The target is holo-[acyl-carrier-protein] synthase from a candidate division Zixibacteria bacterium.

Target sequence: MNEENLQSSFFEKNVSLGVDIESIERFKEMISRFKRSTLKRIYTETELKYCFSKINPAPSLAARFAFKEAAFKALSPLGERIYHRQVEINNSSSGAPQARFVSEELNSKYLLKVTLSHSRHDAIAFVAAIKRDDS

Starting nanobody, numbered sequentially along the chain: QVQLVESGGGLVQSGDSLRLSCTASGRISNFYSVGWYRQAPGKRRELVADIFSNGGRYYADSVKGRFTISRDNTKDTVYLQMNSLKPEDTAVYYCNALDLRQFASYWGKGTQVTVSS

In silico complex, binder last:
Amino acid sequence: MNEENLQSSFFEKNVSLGVDIESIERFKEMISRFKRSTLKRIYTETELKYCFSKINPAPSLAARFAFKEAAFKALSPLGERIYHRQVEINNSSSGAPQARFVSEELNSKYLLKVTLSHSRHDAIAFVAAIKRDDS
Amino acid sequence: QVQLVESGGGLVQSGDSLRLSCTASGRISNFYSVGWYRQAPGKRRELVADIFSNGGRYYADSVKGRFTISRDNTKDTVYLQMNSLKPEDTAVYYCNALDLRQFASYWGKGTQVTVSS
């Protein structure tokens, strides 16, 4: 067994990163053009309820779209191709955003970690996808 | 601007199969996704299946295992293969193409599917 290659091989095979930046202004335009039923092709109902509870939903919609794009980028090298509604952000009781798959099957295979940031103009999401040991 | 034409609807018996087609006047590879909705009388329109530009496919729980969505980019056509049809599948089926570059969606006129017992 080649032990010096085990740590490098594990990281390359089991951990992957993704990032995405989205213009908040474009999501103001999206809201003006799309009905709620169209947004359901992109966002989960939980996410839509949360975002539209805000006076201005565009920043939170932009951040969640950035998360979904970043998650797609992080998962593709691990062999998992997703579409936007398969992943969502839930806020924990502590208030922190927590990434998850809608499917419990996928949650058992991967751990998603997310961090979000924004300026007045842009939202960014950074995602780590980690294969679980027993998958 | 973009036109979608559905075809393949009709009257069938429970257990039968139908194949719906949705042909676009523009290139379907330019859309984020192309999906099928259905609306039964007195019900809200629901998304039944969706095929994404990356090849991902979504199915509503009520049709998983029975319906298959597919795409032929050379014909600019999306198909919905509906097997093991049930009376509760009776609805008008609508094609919808979603363009996230222009923040636009386009609807077809719909095609009636009626499944008798």

All structures and binding outcomes below are computed predictions, not experimental measurements.

## Candidate 1

Tyr32His/Ala97Leu/Leu98Thr is predicted to bind worse than the starting nanobody, which remains the template. In CDR1, His32 loses the tyrosine's hydrogen bond and packing with target His84. In CDR3, the smaller Thr98 hydrogen-bonds to target Arg41 but no longer packs against it or Thr38. Binder position 97 makes no steady contact either way.

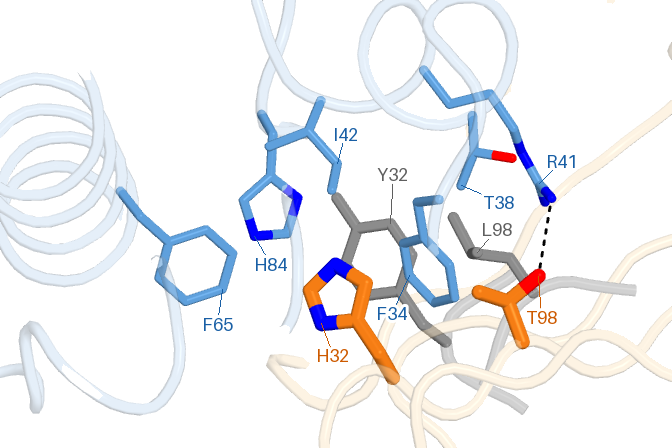
Leu98Thr and Tyr32His near target Phe34, Thr38, Arg41 and His84, with old side chains gray, new ones orange and target residues blue. Here and below, any dashes link polar atoms that lie close in one sampled model; the text follows the consensus of the predictions, so the two can differ.

## Candidate 2

Ala97Met/Ala104Leu scores level with the template, which is kept. Both CDR3 side chains grow without adding to the interface: position 97 still lacks a steady contact, and position 104 only grazes target Phe34.

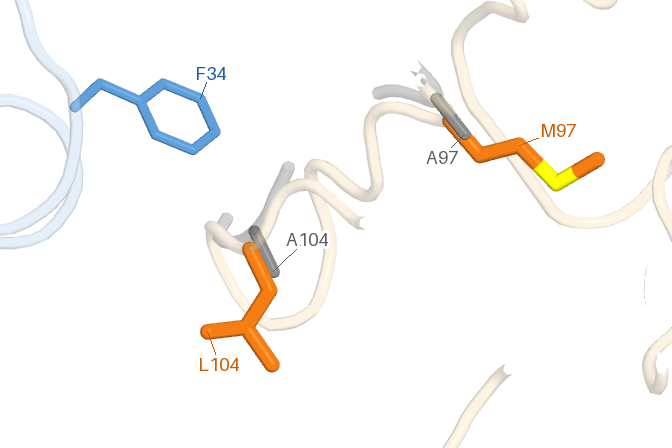
Ala104Leu and Ala97Met, shown with target Phe34.

## Candidate 3

Ser33Arg/Asp50Ser/Tyr58Met is strongly disfavored by the calculation, which finds no reliable binding pose. In the template, binder Ser33 and Asp50 hold target Arg41 by a hydrogen bond and a salt bridge, while Tyr58 lies against target Tyr83 and Arg85. Removing the acid and adding a positive charge nearby probably makes this site inhospitable to the target's arginine.

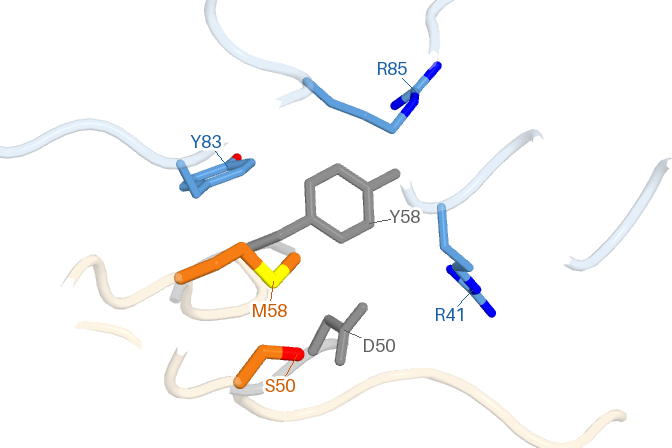
Tyr58Met and Asp50Ser with target Arg41, Tyr83 and Arg85.

## Candidate 4

Gly56Ala/Ser105Glu is predicted to bind more tightly and becomes the template. Where glycine has no steady contact, Ala56 in CDR2 rests against target Arg81, Ile82 and Tyr83. Glu105 replaces a serine that only brushes the target, adding a hydrogen bond to target Thr38 and a salt bridge to Arg41. Either change, or both, could account for the gain.

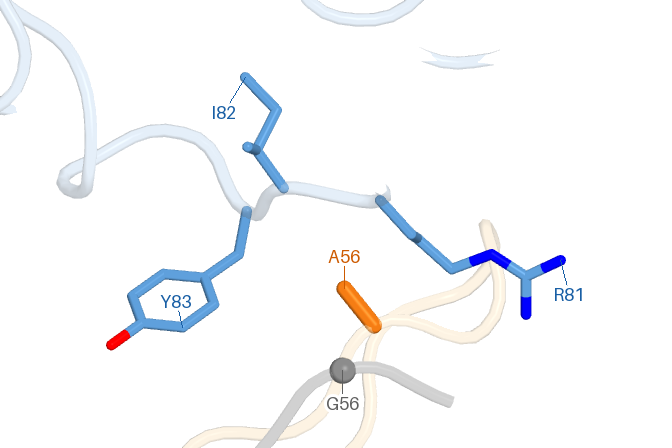
Gly56Ala beside target Arg81, Ile82 and Tyr83.

## Candidate 5

The calculation favors Tyr32Phe/Gln102Glu, and both changes are carried forward. Phe32 keeps the ring against target Ile42 and His84 but gives up the hydrogen bond to the latter. Glu102, like the glutamine, hardly meets target Arg33. No new contact explains the result, although longer-range attraction to that arginine may contribute.

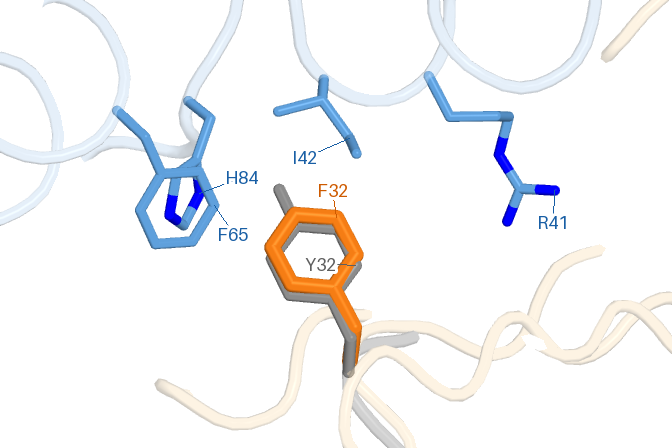
Tyr32Phe among target Arg41, Ile42, Phe65 and His84.

## Candidate 6

Phe32Tyr/Asp50Trp scores far below the template. Trp50 lies against target Arg41 but cannot replace the aspartate's salt bridge, and binder Tyr37 loses its contact with the same arginine. Tyr32 leaves target Ile42 and hydrogen-bonds to the Arg41 backbone. Exchanging a charge partner for a bulky ring is a likely cost.

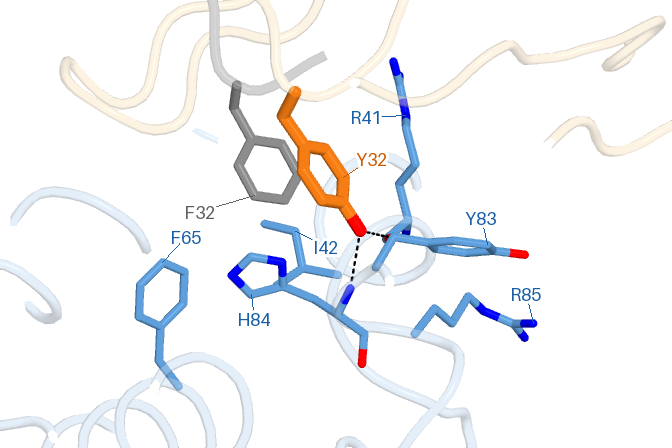
Phe32Tyr with target Arg41, Ile42, Tyr83 and His84.

## Candidate 7

Asp50Asn/Asn96Gln/Leu98Arg is predicted to bind much more weakly, and the nanobody cannot be placed with confidence. All three original residues touch target Arg41, and Leu98 also covers target Phe34, Thr38 and Ile42. The changes plausibly deprive Arg41 of a counter-charge while forcing another positive charge into the nonpolar patch beside it.

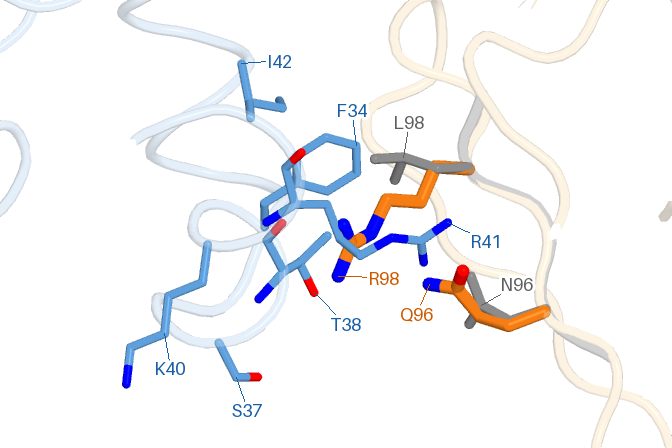
Leu98Arg and Asn96Gln laid onto the template's pose, near target Phe34, Thr38, Arg41 and Ile42.

## Candidate 8

Phe32Tyr/Tyr58Trp is computed to be unfavorable. Tyr32 regains its hydrogen bond to target His84 but loses Ile42, while Trp58 reaches target Arg85 as well as Tyr83. Elsewhere, binder Ala56 slips off target Arg81 and Ile82, and binder Glu105 loses its salt bridge. These losses appear to outweigh the additions.

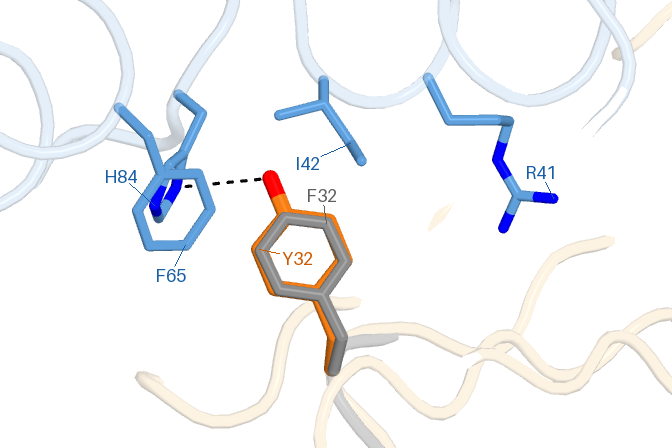
Phe32Tyr beside target Ile42, Phe65 and His84.

## Candidate 9

With Asp50Gly/Phe103Tyr, predicted binding is weaker. Gly50 has no side chain to pair with target Arg41. Tyr103 stays against target Arg26, Glu29, Met30 and Arg33 but loses Phe34, and binder Leu98 parts from target Ile42. Both the missing salt bridge and the looser CDR3 packing may matter.

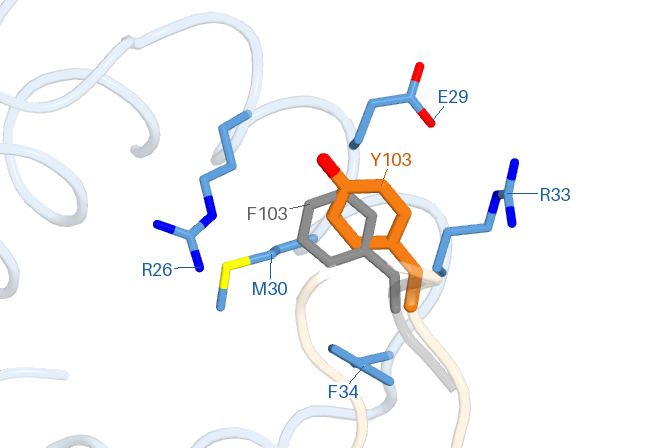
Phe103Tyr with target Arg26, Glu29, Met30, Arg33 and Phe34.

## Candidate 10

Phe32Ile/Arg101Lys leaves predicted binding about the same and is not adopted. Ile32 retains target Ile42 and His84 and adds Phe65, suggesting that no ring is needed here. Position 101 still only skims target Arg26. Losses elsewhere, including the salt bridge from binder Glu105, may offset the extra packing.

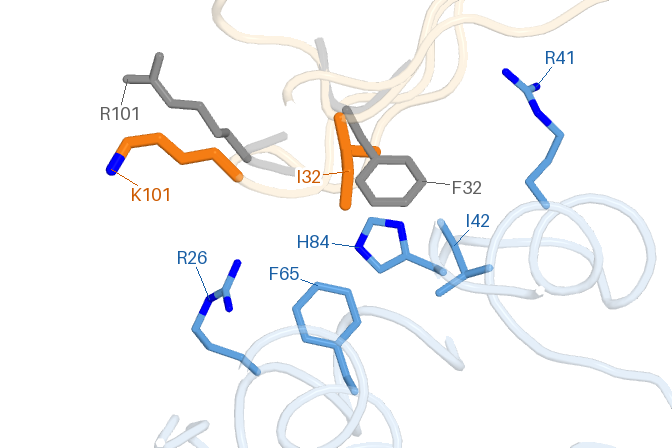
Phe32Ile and Arg101Lys with target Arg26, Ile42, Phe65 and His84.

## Candidate 11

Phe32Val/Ser33Ala/Phe103Val scores above the template and replaces it. Val32 keeps only target Ile42, while binder Phe52 picks up target His84. Ala33 forgoes the serine's hydrogen bond to target Arg41. Val103 preserves the phenylalanine's packing partners and adds a backbone hydrogen bond to target Arg33, and binder Leu100 now reaches target Met30. Smaller side chains may let the loops settle more closely, but their contributions cannot be separated.

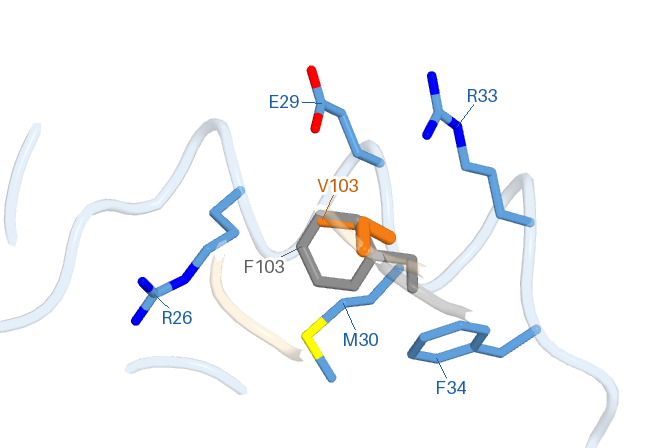
Phe103Val with target Arg26, Glu29, Met30, Arg33 and Phe34.

## Candidate 12

The calculation strongly disfavors Phe52Trp/Leu98Phe/Asp99Leu. Trp52 shifts from target Tyr83 toward Arg41 and Ile42, and binder Asn54 loses its hydrogen bonds to target Arg81 and Ile82. Phe98 keeps the leucine's partners, and position 99 stays peripheral. The added bulk may displace CDR2 from its seat on the target loop.

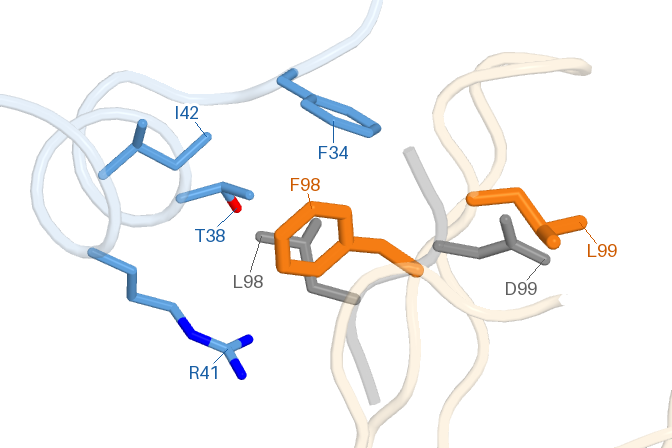
Leu98Phe and Asp99Leu near target Phe34, Thr38, Arg41 and Ile42.

## Candidate 13

Arg57Pro/Leu100Phe is computed to be neutral, so the template stands. Pro57 removes a positive charge near target Arg81, and Phe100 adds target Ile42 to the leucine's contacts with Met30, Phe34 and Phe65. These apparent benefits may be balanced by the loss of a backbone hydrogen bond from binder Asn54 to target Arg81.

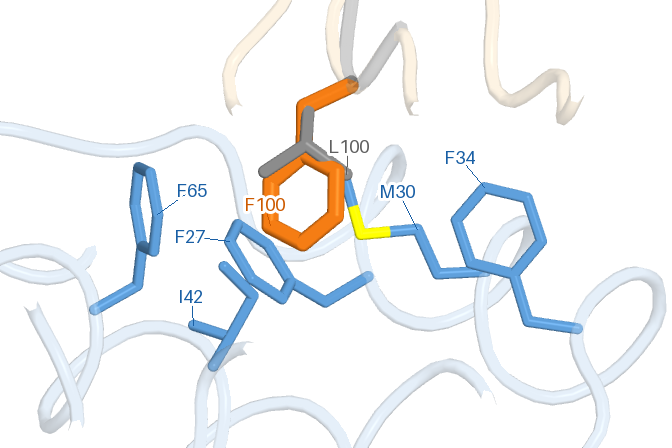
Leu100Phe among target Met30, Phe34, Ile42 and Phe65.

## Candidate 14

Ala56Ser/Leu100Phe scores on a par with the template and is set aside. Ser56 keeps the alanine's packing and hydrogen-bonds to the backbone of target Ile82. Phe100 again reaches target Ile42, and its backbone bonds to target Arg26. The contacts do not explain why these additions bring no gain.

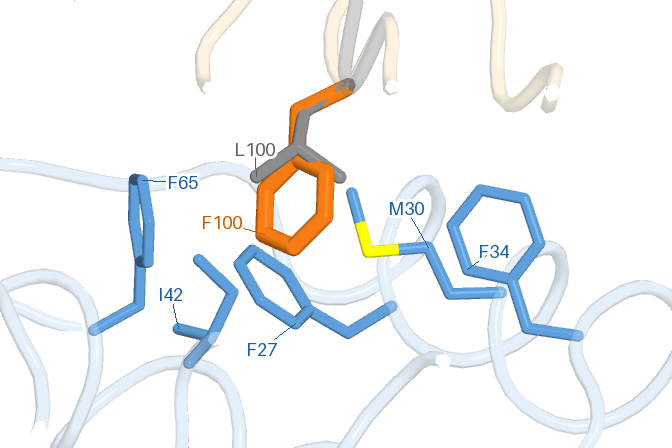
Leu100Phe with target Phe27, Met30, Phe34, Ile42 and Phe65.

## Candidate 15

Leu98Ile/Leu100Ile is predicted to bind about as well as the template, which is retained. Ile98 loses target Ile42 and Ile100 loses target Phe34, but each keeps its other partners, and binder Val32 gains target Phe65. This patch seems to tolerate reshaped side chains of similar size and hydrophobicity.

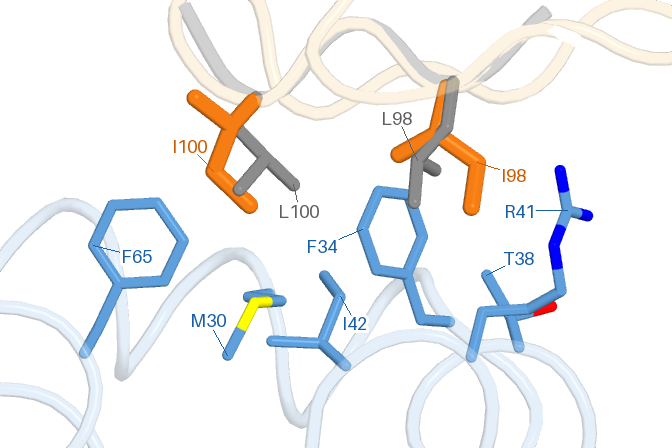
Leu100Ile and Leu98Ile with target Met30, Phe34, Thr38, Ile42 and Phe65.

## Candidate 16

Phe52Tyr/Asp99Pro/Val103Gln is computed to be highly unfavorable. Of the valine's partners, the polar Gln103 retains only target Arg33, without the backbone hydrogen bond, and binder Leu100 leaves target Met30 and Phe34. Pro99 meets target Phe34 but may distort CDR3. A new hydrogen bond from Tyr52 to the backbone of target Arg41 evidently does not compensate.

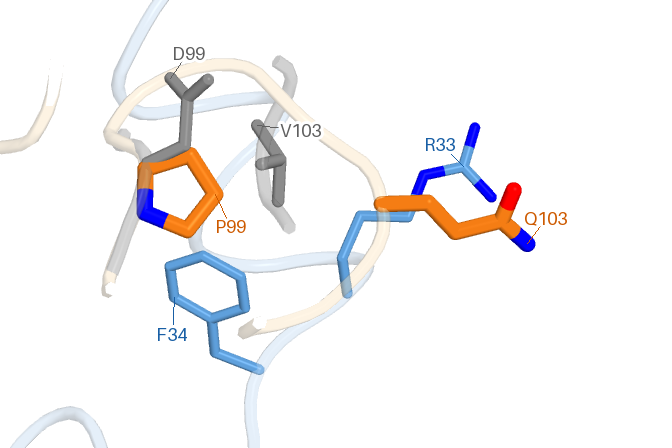
Val103Gln and Asp99Pro near target Arg33 and Phe34, with the template laid onto the new pose.

## Candidate 17

Tyr58Phe/Asp99Phe/Glu105Tyr scores below the template. Tyr105 lies against target Phe34 and Thr38 but sacrifices the glutamate's hydrogen bond to Thr38 and salt bridge to Arg41. Phe58 loses target Arg85, and Phe99 remains marginal. The aromatic packing is probably a poor exchange for the lost polar interactions.

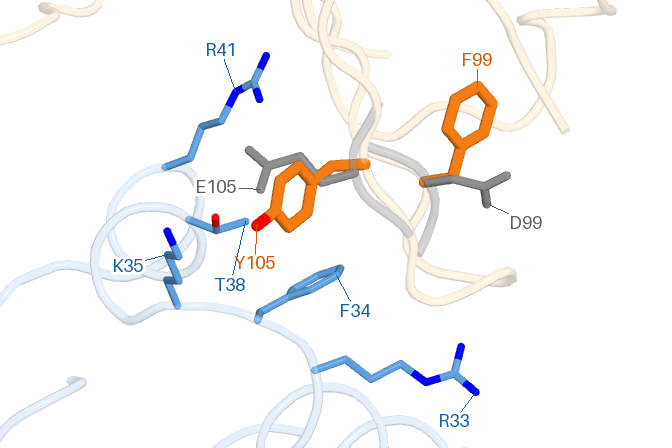
Glu105Tyr and Asp99Phe with target Phe34, Thr38 and Arg41.

## Final design and target preferences

The best design is candidate 11, predicted to bind far better than the starting nanobody, with a confidently modelled interface. It carries Tyr32Val/Ser33Ala/Gly56Ala/Gln102Glu/Phe103Val/Ser105Glu, accumulated through candidates 4, 5 and 11.

Final sequence: QVQLVESGGGLVQSGDSLRLSCTASGRISNFVAVGWYRQAPGKRRELVADIFSNGARYYADSVKGRFTISRDNTKDTVYLQMNSLKPEDTAVYYCNALDLREVAEYWGKGTQVTVSS

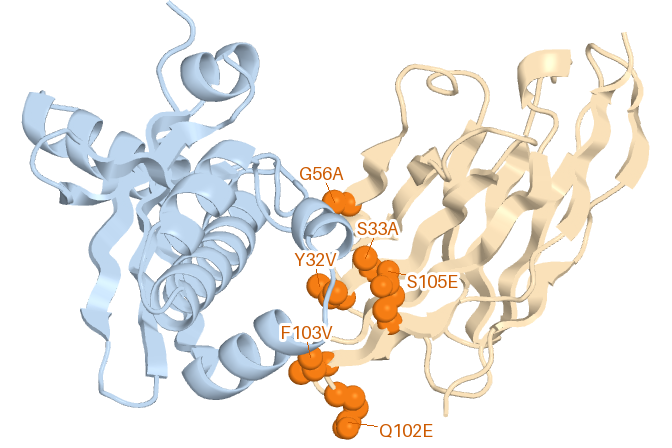
The final complex, with the target pale blue, the binder pale orange and side chains that differ from the start as orange spheres.

Because every candidate combines changes, preferences at single positions are inferences. Most consistently, the predictions favor acidic and polar partners for target Arg41: salt bridges from binder Asp50 and Glu105, and a hydrogen bond from Asn96. Every candidate lacking Asp50 scores below its template, whereas the Glu105 bridge disappears in candidate 10 without a net penalty.

On the target surface formed by Met30, Phe34, Ile42 and Phe65, the predictions favor nonpolar binder residues. Val, Ile or Phe suits position 32, Leu or Ile position 98, and Leu, Ile or Phe position 100. Val103 covers the adjoining target helix, and the backbones of Glu102 and Val103 bond to target Arg33. Along the target loop from Arg81 to Arg85, the favored CDR2 keeps Phe52, Asn54 and Tyr58, with a small Ala or Ser at 56.

The calculation disfavors candidates that bring arginine to binder position 33 or 98, enlarge Phe52, replace Tyr58 or Asp99, or introduce polar groups at 32 or 103. Extra contacts alone do not ensure tighter predicted binding, so the favored course is to preserve the charge pairing around target Arg41 and fit modest nonpolar side chains beside it.